# Designing a minibinder for a PHLOEM PROTEIN 2-LIKE A9-like protein

The target, from the malvids, is a PHLOEM PROTEIN 2-LIKE A9-like protein, or possibly one domain of it.

Target sequence: MKQNRRQWNGTRSNDPVELVQVCWLEVTGSVEVKHGKKYQIGFKISLKADAFGWGGCPVFMMAKLGKKGKYTSRKMKPLDHLGKEAAEIPDEKVEILVPEQGENQLYFGLYEVWNGKWKGGLLIHHAFIREVK

Starting binder, 79 residues: QQVRRVREDPNVIVYELLPENEGIEIPLTVRGRRDIGRIMEGATPEQRARMNAALRRAMATDDFDSDELIAELRAIAAE

The site consists mostly of strands and loops. The binder's third strand pairs with the target's backbone between C23 and T28, placing side chains against target L19, V27, F108, I124 and A127. Alongside, the binder's helices and loops meet an aromatic surface that includes target W24, F60, Y111, W114 and W118.

All structures and changes in binding described here are computed, not measured. Each trial modifies the working design, the best one so far, and is compared with it.

## Trial 1: N11F + R33A

As a result of N11F + R33A, predicted affinity decreases. Binder N11, in a loop, has no consistent contact with the target, whereas R33, on the third strand, lies against target W24. Alanine is too short to cover an indole ring as arginine can, which may explain the loss. However, the variant cannot be placed reliably on the target, and either change could be responsible. Both are dropped.

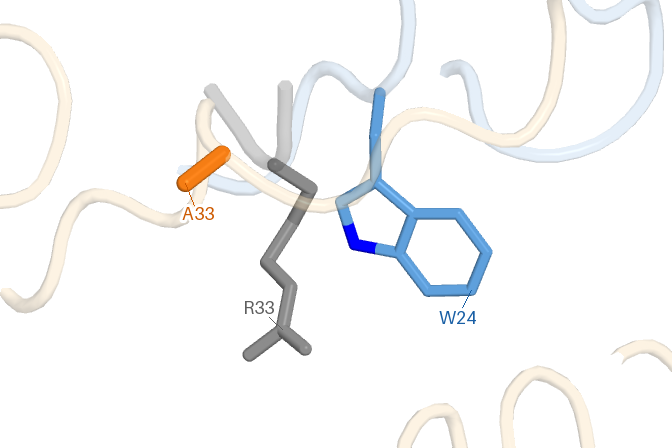
R33A beside target W24, with the old side chain in gray, the new one in orange and the target in blue. Here and below, any dashes link polar atoms that lie close in one sampled model; only those that persist from model to model count as bonds in the text.

## Trial 2: Q1V + R33K

For Q1V + R33K, the prediction is much weaker binding, and the working design stands. Binder Q1, at the start of the first strand, only grazes target N14. Lysine at 33 keeps the positive charge but lacks the flat guanidinium group that can stack on tryptophan. No dependable complex emerges. Together with trial 1, this suggests that target W24 favors arginine as a neighbor, although neither trial changes R33 alone.

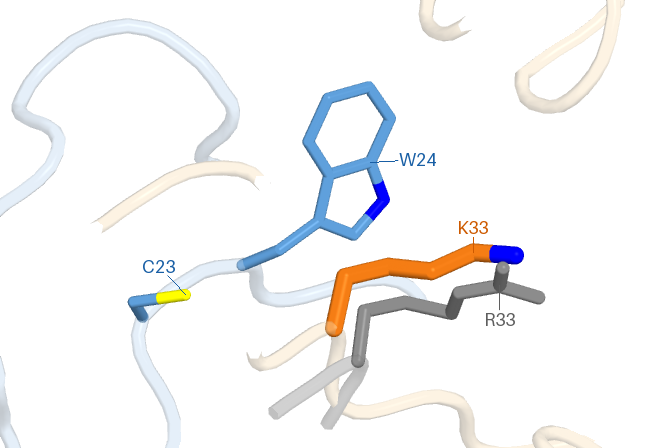
R33K with target C23 and W24.

## Trial 3: V30W + L73W

The V30W + L73W variant is predicted to bind far less tightly and is set aside. Binder V30, on the third strand, sits among target L19, V27 and I124, while L73, in the third helix, just reaches target W24. The variant has no trustworthy bound arrangement. Crowding is a plausible cause, since a tryptophan in valine's place could push the paired strands apart, but the second tryptophan may also contribute.

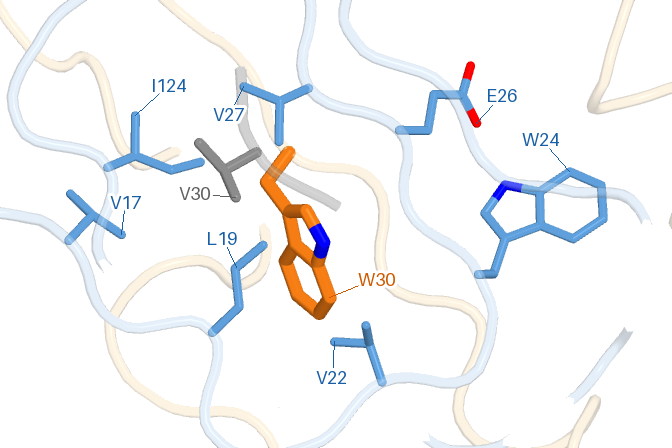
V30W among target L19, V22, W24, V27 and I124.

## Trial 4: L28A + M40L

On this prediction, L28A + M40L makes binding weaker, so neither change is kept. Binder L28 reaches from the third strand to target V27, F108 and A127. M40, in the first helix, has only a marginal contact with target G116. The variant's placement is uncertain, but the likelier culprit is alanine, which would leave that hydrophobic patch largely uncovered.

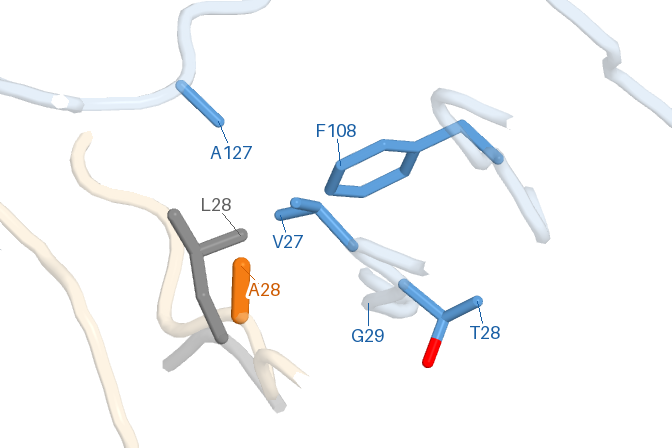
L28A near target V27, F108 and A127.

## Trial 5: E22D + M59Q

With E22D + M59Q, the variant is expected to outperform the working design. Binder loop position 22 makes no lasting target contact with either acid. At 59, in the second helix, glutamine lies against target F60 and W114 just as methionine does, offering similar reach with a polar tip.

The new contacts appear elsewhere: binder R4 hydrogen-bonds to the backbone of target D15, and binder D63 forms a salt bridge with target K70. These may account for the gain, though the contacts do not reveal which change brings them about. Both are carried forward.

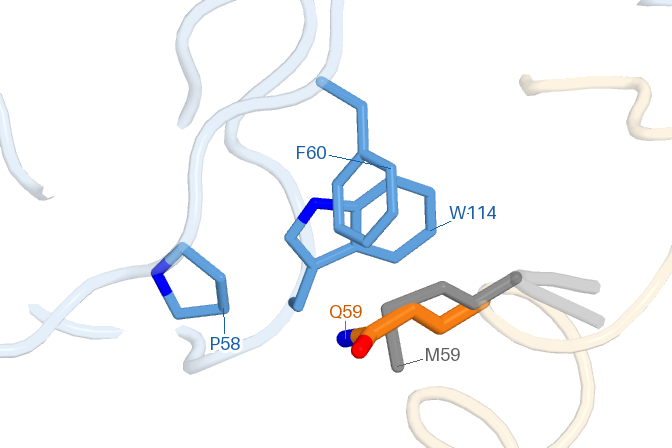
M59Q beside target P58, F60 and W114.

## Trial 6: E25D + V30H

With E25D + V30H introduced, computed affinity falls sharply, and the pair is discarded. Binder E25, in a loop, has a backbone hydrogen bond to target Q3 and a salt bridge to target R5, which the shorter aspartate might struggle to reach. Histidine at 30 brings a polar ring to the aliphatic cluster of target L19, V27 and I124. No reliable complex is obtained, but both replacements of V30 tried so far are consistent with a space suited to a small, nonpolar side chain.

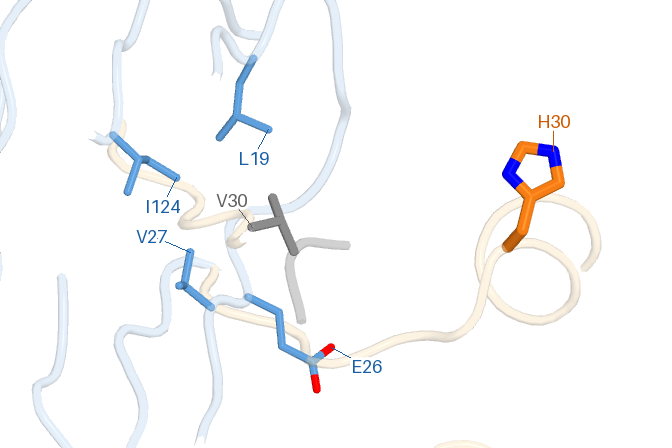
V30H with target L19, E26, V27 and I124, the variant laid onto the earlier design's pose.

## Trial 7: V14L + L28V + F64P

As a result of V14L + L28V + F64P, predicted affinity drops steeply. On the binder's second strand, position 14 trades a faint contact with target H125 for one with G10. Valine at 28 touches target V27 and T28 but no longer F108 or A127. In the loop before the third helix, proline at 64 keeps target M62, Y111 and W114, adds Y71 and loses V113.

The binder also moves. It gains backbone hydrogen bonds to target A127 and I129 but loses its contacts from R4 to target D15, Q59 to target F60 and D62 to target K70. The new bonds apparently cannot make up for these losses and the smaller side chains at 28 and 64. None of the changes is retained.

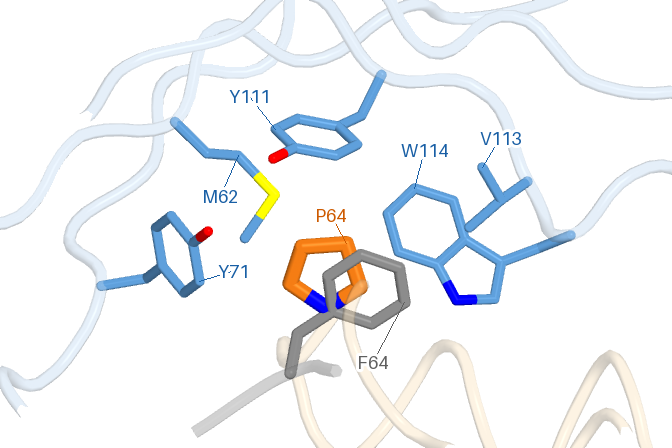
F64P among target M62, Y71, Y111, V113 and W114.

## Trial 8: L18F + D63T

For L18F + D63T, predicted binding is essentially unchanged. Phenylalanine at 18, on the binder's second strand, reaches target S13, where leucine has no regular partner. Threonine at loop position 63 still touches target K70 but cannot form a salt bridge, and binder R4 loses its hydrogen bond to target D15. Either the gains and losses offset one another or all are minor. The working design stays as it is.

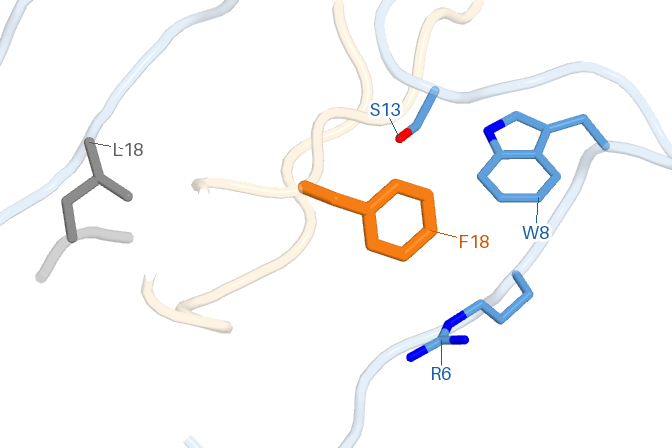
L18F near target R6, W8 and S13, with the old binder laid onto the new pose.

## Trial 9: V3I + Q59M + D62N

The V3I + Q59M + D62N variant is predicted to bind less tightly and is not adopted. On the binder's first strand, isoleucine at 3 keeps target E18 and adds L123. The restored methionine at 59 meets the same two aromatic rings as glutamine.

Binder D62, in a loop, lies against target K70 and makes a backbone hydrogen bond with target Y71. Asparagine gives up both and bonds to target S73 instead, while the link from binder R4 to target D15 again disappears. Removing a negative charge beside a lysine is a reasonable explanation, though undoing M59Q may matter too.

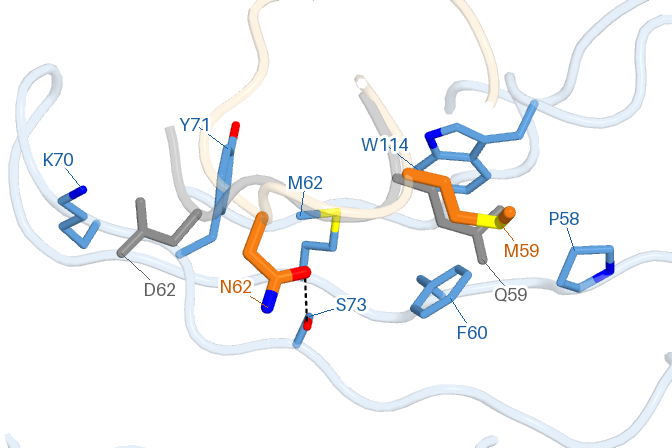
D62N and Q59M with target F60, K70, Y71, S73 and W114.

## Trial 10: Q2Y + L55F

On this prediction, Q2Y + L55F makes binding stronger, and both changes join the working design. Tyrosine at 2, on the binder's first strand, loses glutamine's contact with target D15 and finds no stable replacement. In the second helix, phenylalanine at 55 keeps leucine's contacts with target W114 and N115 and extends to V113. A broad ring suits this partly aromatic surface and is the more evident source of the gain, although it is not tested alone.

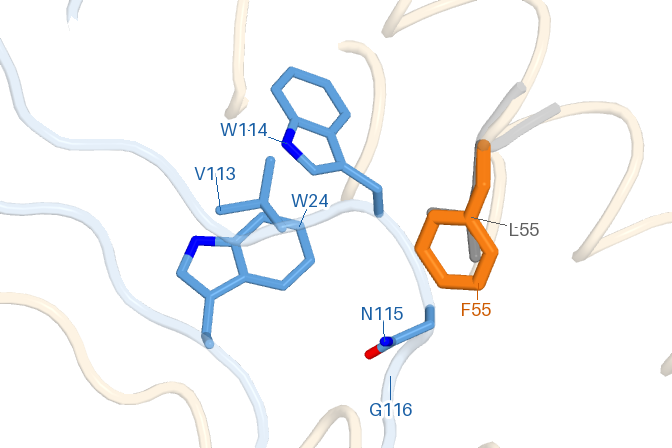
L55F beside target V113, W114 and N115.

## Trial 11: E8K + D62E

With E8K + D62E, the variant is expected to roughly match the working design, which is therefore retained. Lysine at 8, on the binder's first strand, loses a slight contact with target R5. Glutamate at 62 preserves the contact with target K70 and the backbone bond with Y71, though not the salt bridge, so that ion pair seems dispensable.

The binder resettles: A58 gains a contact with target W114 and D63 with target K70, while L28, M40 and E41 lose target F43, G116 and W118, respectively.

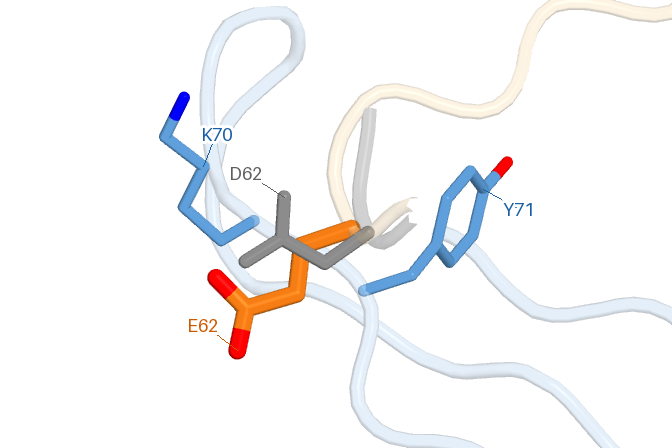
D62E with target K70 and Y71.

## Trial 12: L28I + F64Y

With L28I + F64Y introduced, computed affinity falls, and neither change is kept. Isoleucine at binder position 28 retains only target V27, losing F43, F108 and A127. It matches leucine in size but branches closer to the backbone, so shape appears to matter here. Tyrosine at 64 keeps most of phenylalanine's partners but loses target Y71.

The binder's position alters as well, breaking the salt bridge from its R31 to target E26 and the contact from its L73 to target W24.

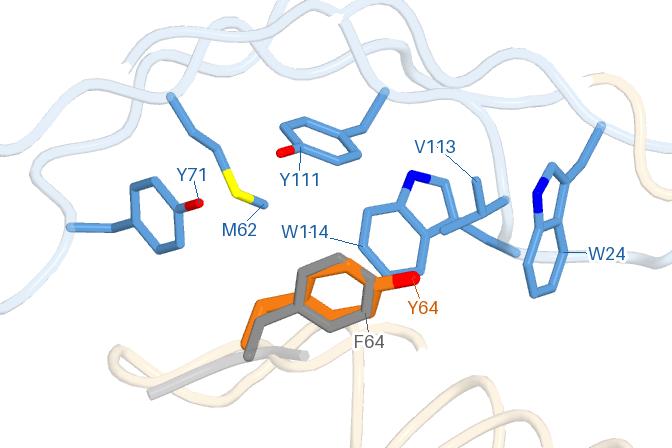
F64Y among target M62, Y71, Y111, V113 and W114.

## Trial 13: I26V + F55Y

As a result of I26V + F55Y, predicted affinity holds about level, and the working design is unaltered. At binder loop position 26, valine keeps target F108 and gains V31 but loses A127, F128 and I129. Tyrosine at 55 meets the same three target residues as phenylalanine, suggesting room for a hydroxyl. Elsewhere, binder V6 gains target L19, while binder L28 and L73 lose target F43 and W24, respectively. These exchanges seem to cost little overall.

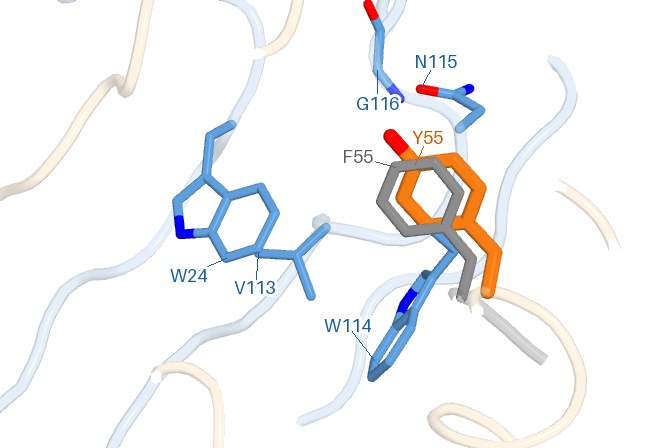
F55Y beside target V113, W114 and N115.

## Trial 14: I13V + N21F + G37R

For I13V + N21F + G37R, the prediction is improved binding, and all three are carried forward. Valine at 13, on the binder's second strand, brushes target L19, where isoleucine has no consistent contact. Loop position 21, previously unengaged, now lays a phenyl ring against target H126, F128 and R130. In the first helix, G37 only skims target C23, G116 and W118, whereas arginine rests against C23 and W118 and hydrogen-bonds to the backbone of G116.

The binder repositions, with Q1 and V3 making backbone bonds to target S13 and T11, and Y2 meeting target R12. Binder G32 loses its backbone bonds to target C23 and W24, and L28 loses target F43. The newly covered surface and the first strand's pairing probably outweigh these losses, but no single change can be credited.

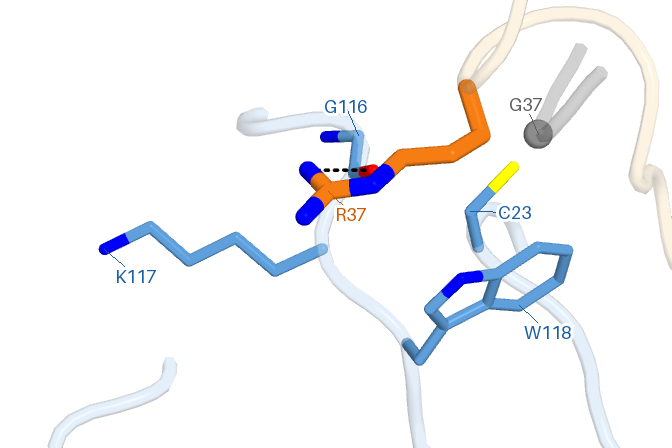
G37R with target C23, G116, K117 and W118.

## Trial 15: A58S + F64P

The A58S + F64P variant is predicted to bind far less tightly and is dropped. Binder A58, in the second helix, touches target W114, while F64 lies among target M62, Y71, Y111, V113 and W114. Serine adds polarity beside the indole, and proline removes a large ring while restricting the loop. The variant cannot be positioned with confidence. Both variants containing F64P fare very poorly, which points to the proline without isolating it.

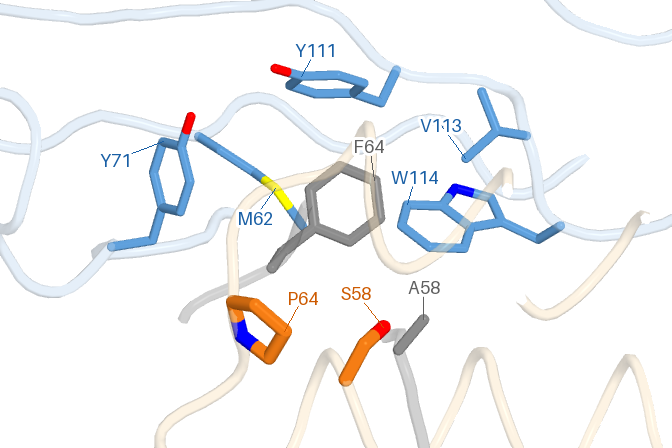
F64P with target M62, Y71, Y111, V113 and W114, the variant laid onto the earlier design's pose.

## Trial 16: I36P + I70L

On this prediction, I36P + I70L makes binding stronger, and both changes are kept. Proline at 36 preserves isoleucine's contact with target W24 and adds C23. It sits at the start of the binder's first helix, where proline is generally well accommodated, and its ring can lie snugly against tryptophan. Leucine at 70, in the third helix, still meets target W24 and generally favors helices more than isoleucine does. Binder Y2 also gains target T11, and binder L69 gains target W114. Closer fit and steadier helices could both contribute.

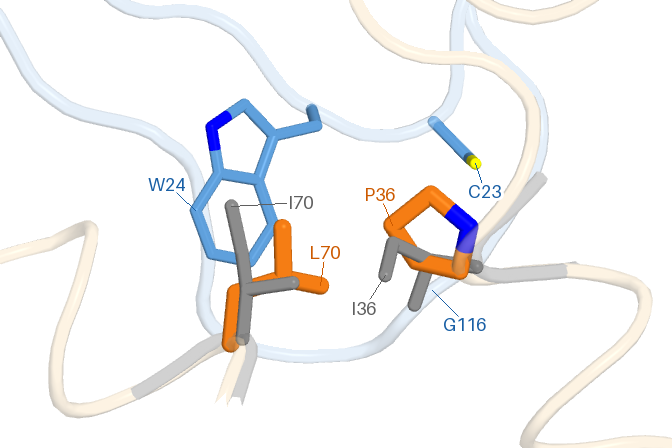
I36P and I70L with target C23, W24 and G116.

## What the predictions favor

The best design overall is that of trial 16, which carries Q2Y + I13V + N21F + E22D + I36P + G37R + L55F + M59Q + I70L. Its interface is modelled with confidence, and it is predicted to bind far better than the starting design.

Final binder: QYVRRVREDPNVVVYELLPEFDGIEIPLTVRGRRDPRRIMEGATPEQRARMNAAFRRAQATDDFDSDELLAELRAIAAE

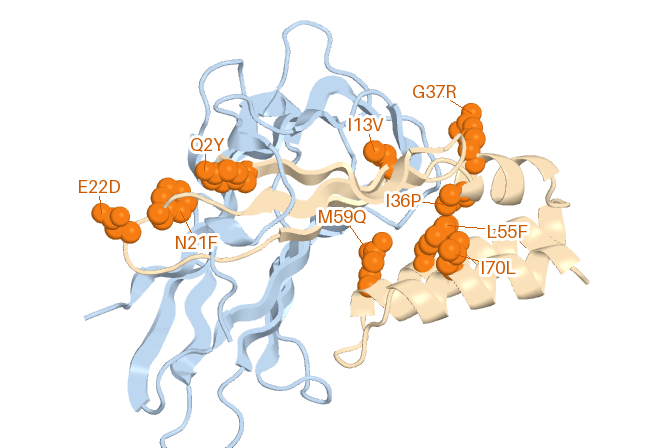
The final complex, with the target in pale blue, the binder in pale orange and side chains that differ from the start as orange spheres.

Because changes come in groups, the preferences at single positions remain inferences. The predictions favor backbone pairing in two places: binder Q1 and V3 with target S13 and T11, and binder T29, R31 and R33 with target T28, E26, W24 and C23. Along the latter strand they favor closely fitted aliphatic side chains, with leucine at 28 against target F108 and A127, and valine at 30 among target L19, V27 and I124.

They also favor covering the target's tryptophans. Binder R33, P36, L69 and L70 surround target W24, and binder R34 and R37 meet target W118. Target W114 is covered by an aromatic ring at binder position 55, alanine at 58, glutamine at 59 and phenylalanine at 64. Toward the edges, the favored designs have phenylalanine at 21 against target H126 and an acidic residue at 62 beside target K70.

The changes to avoid, on these predictions, are smaller or beta-branched residues at binder position 28, bulky or polar rings at 30, alanine or lysine at 33, asparagine at 62, and proline or possibly tyrosine at 64.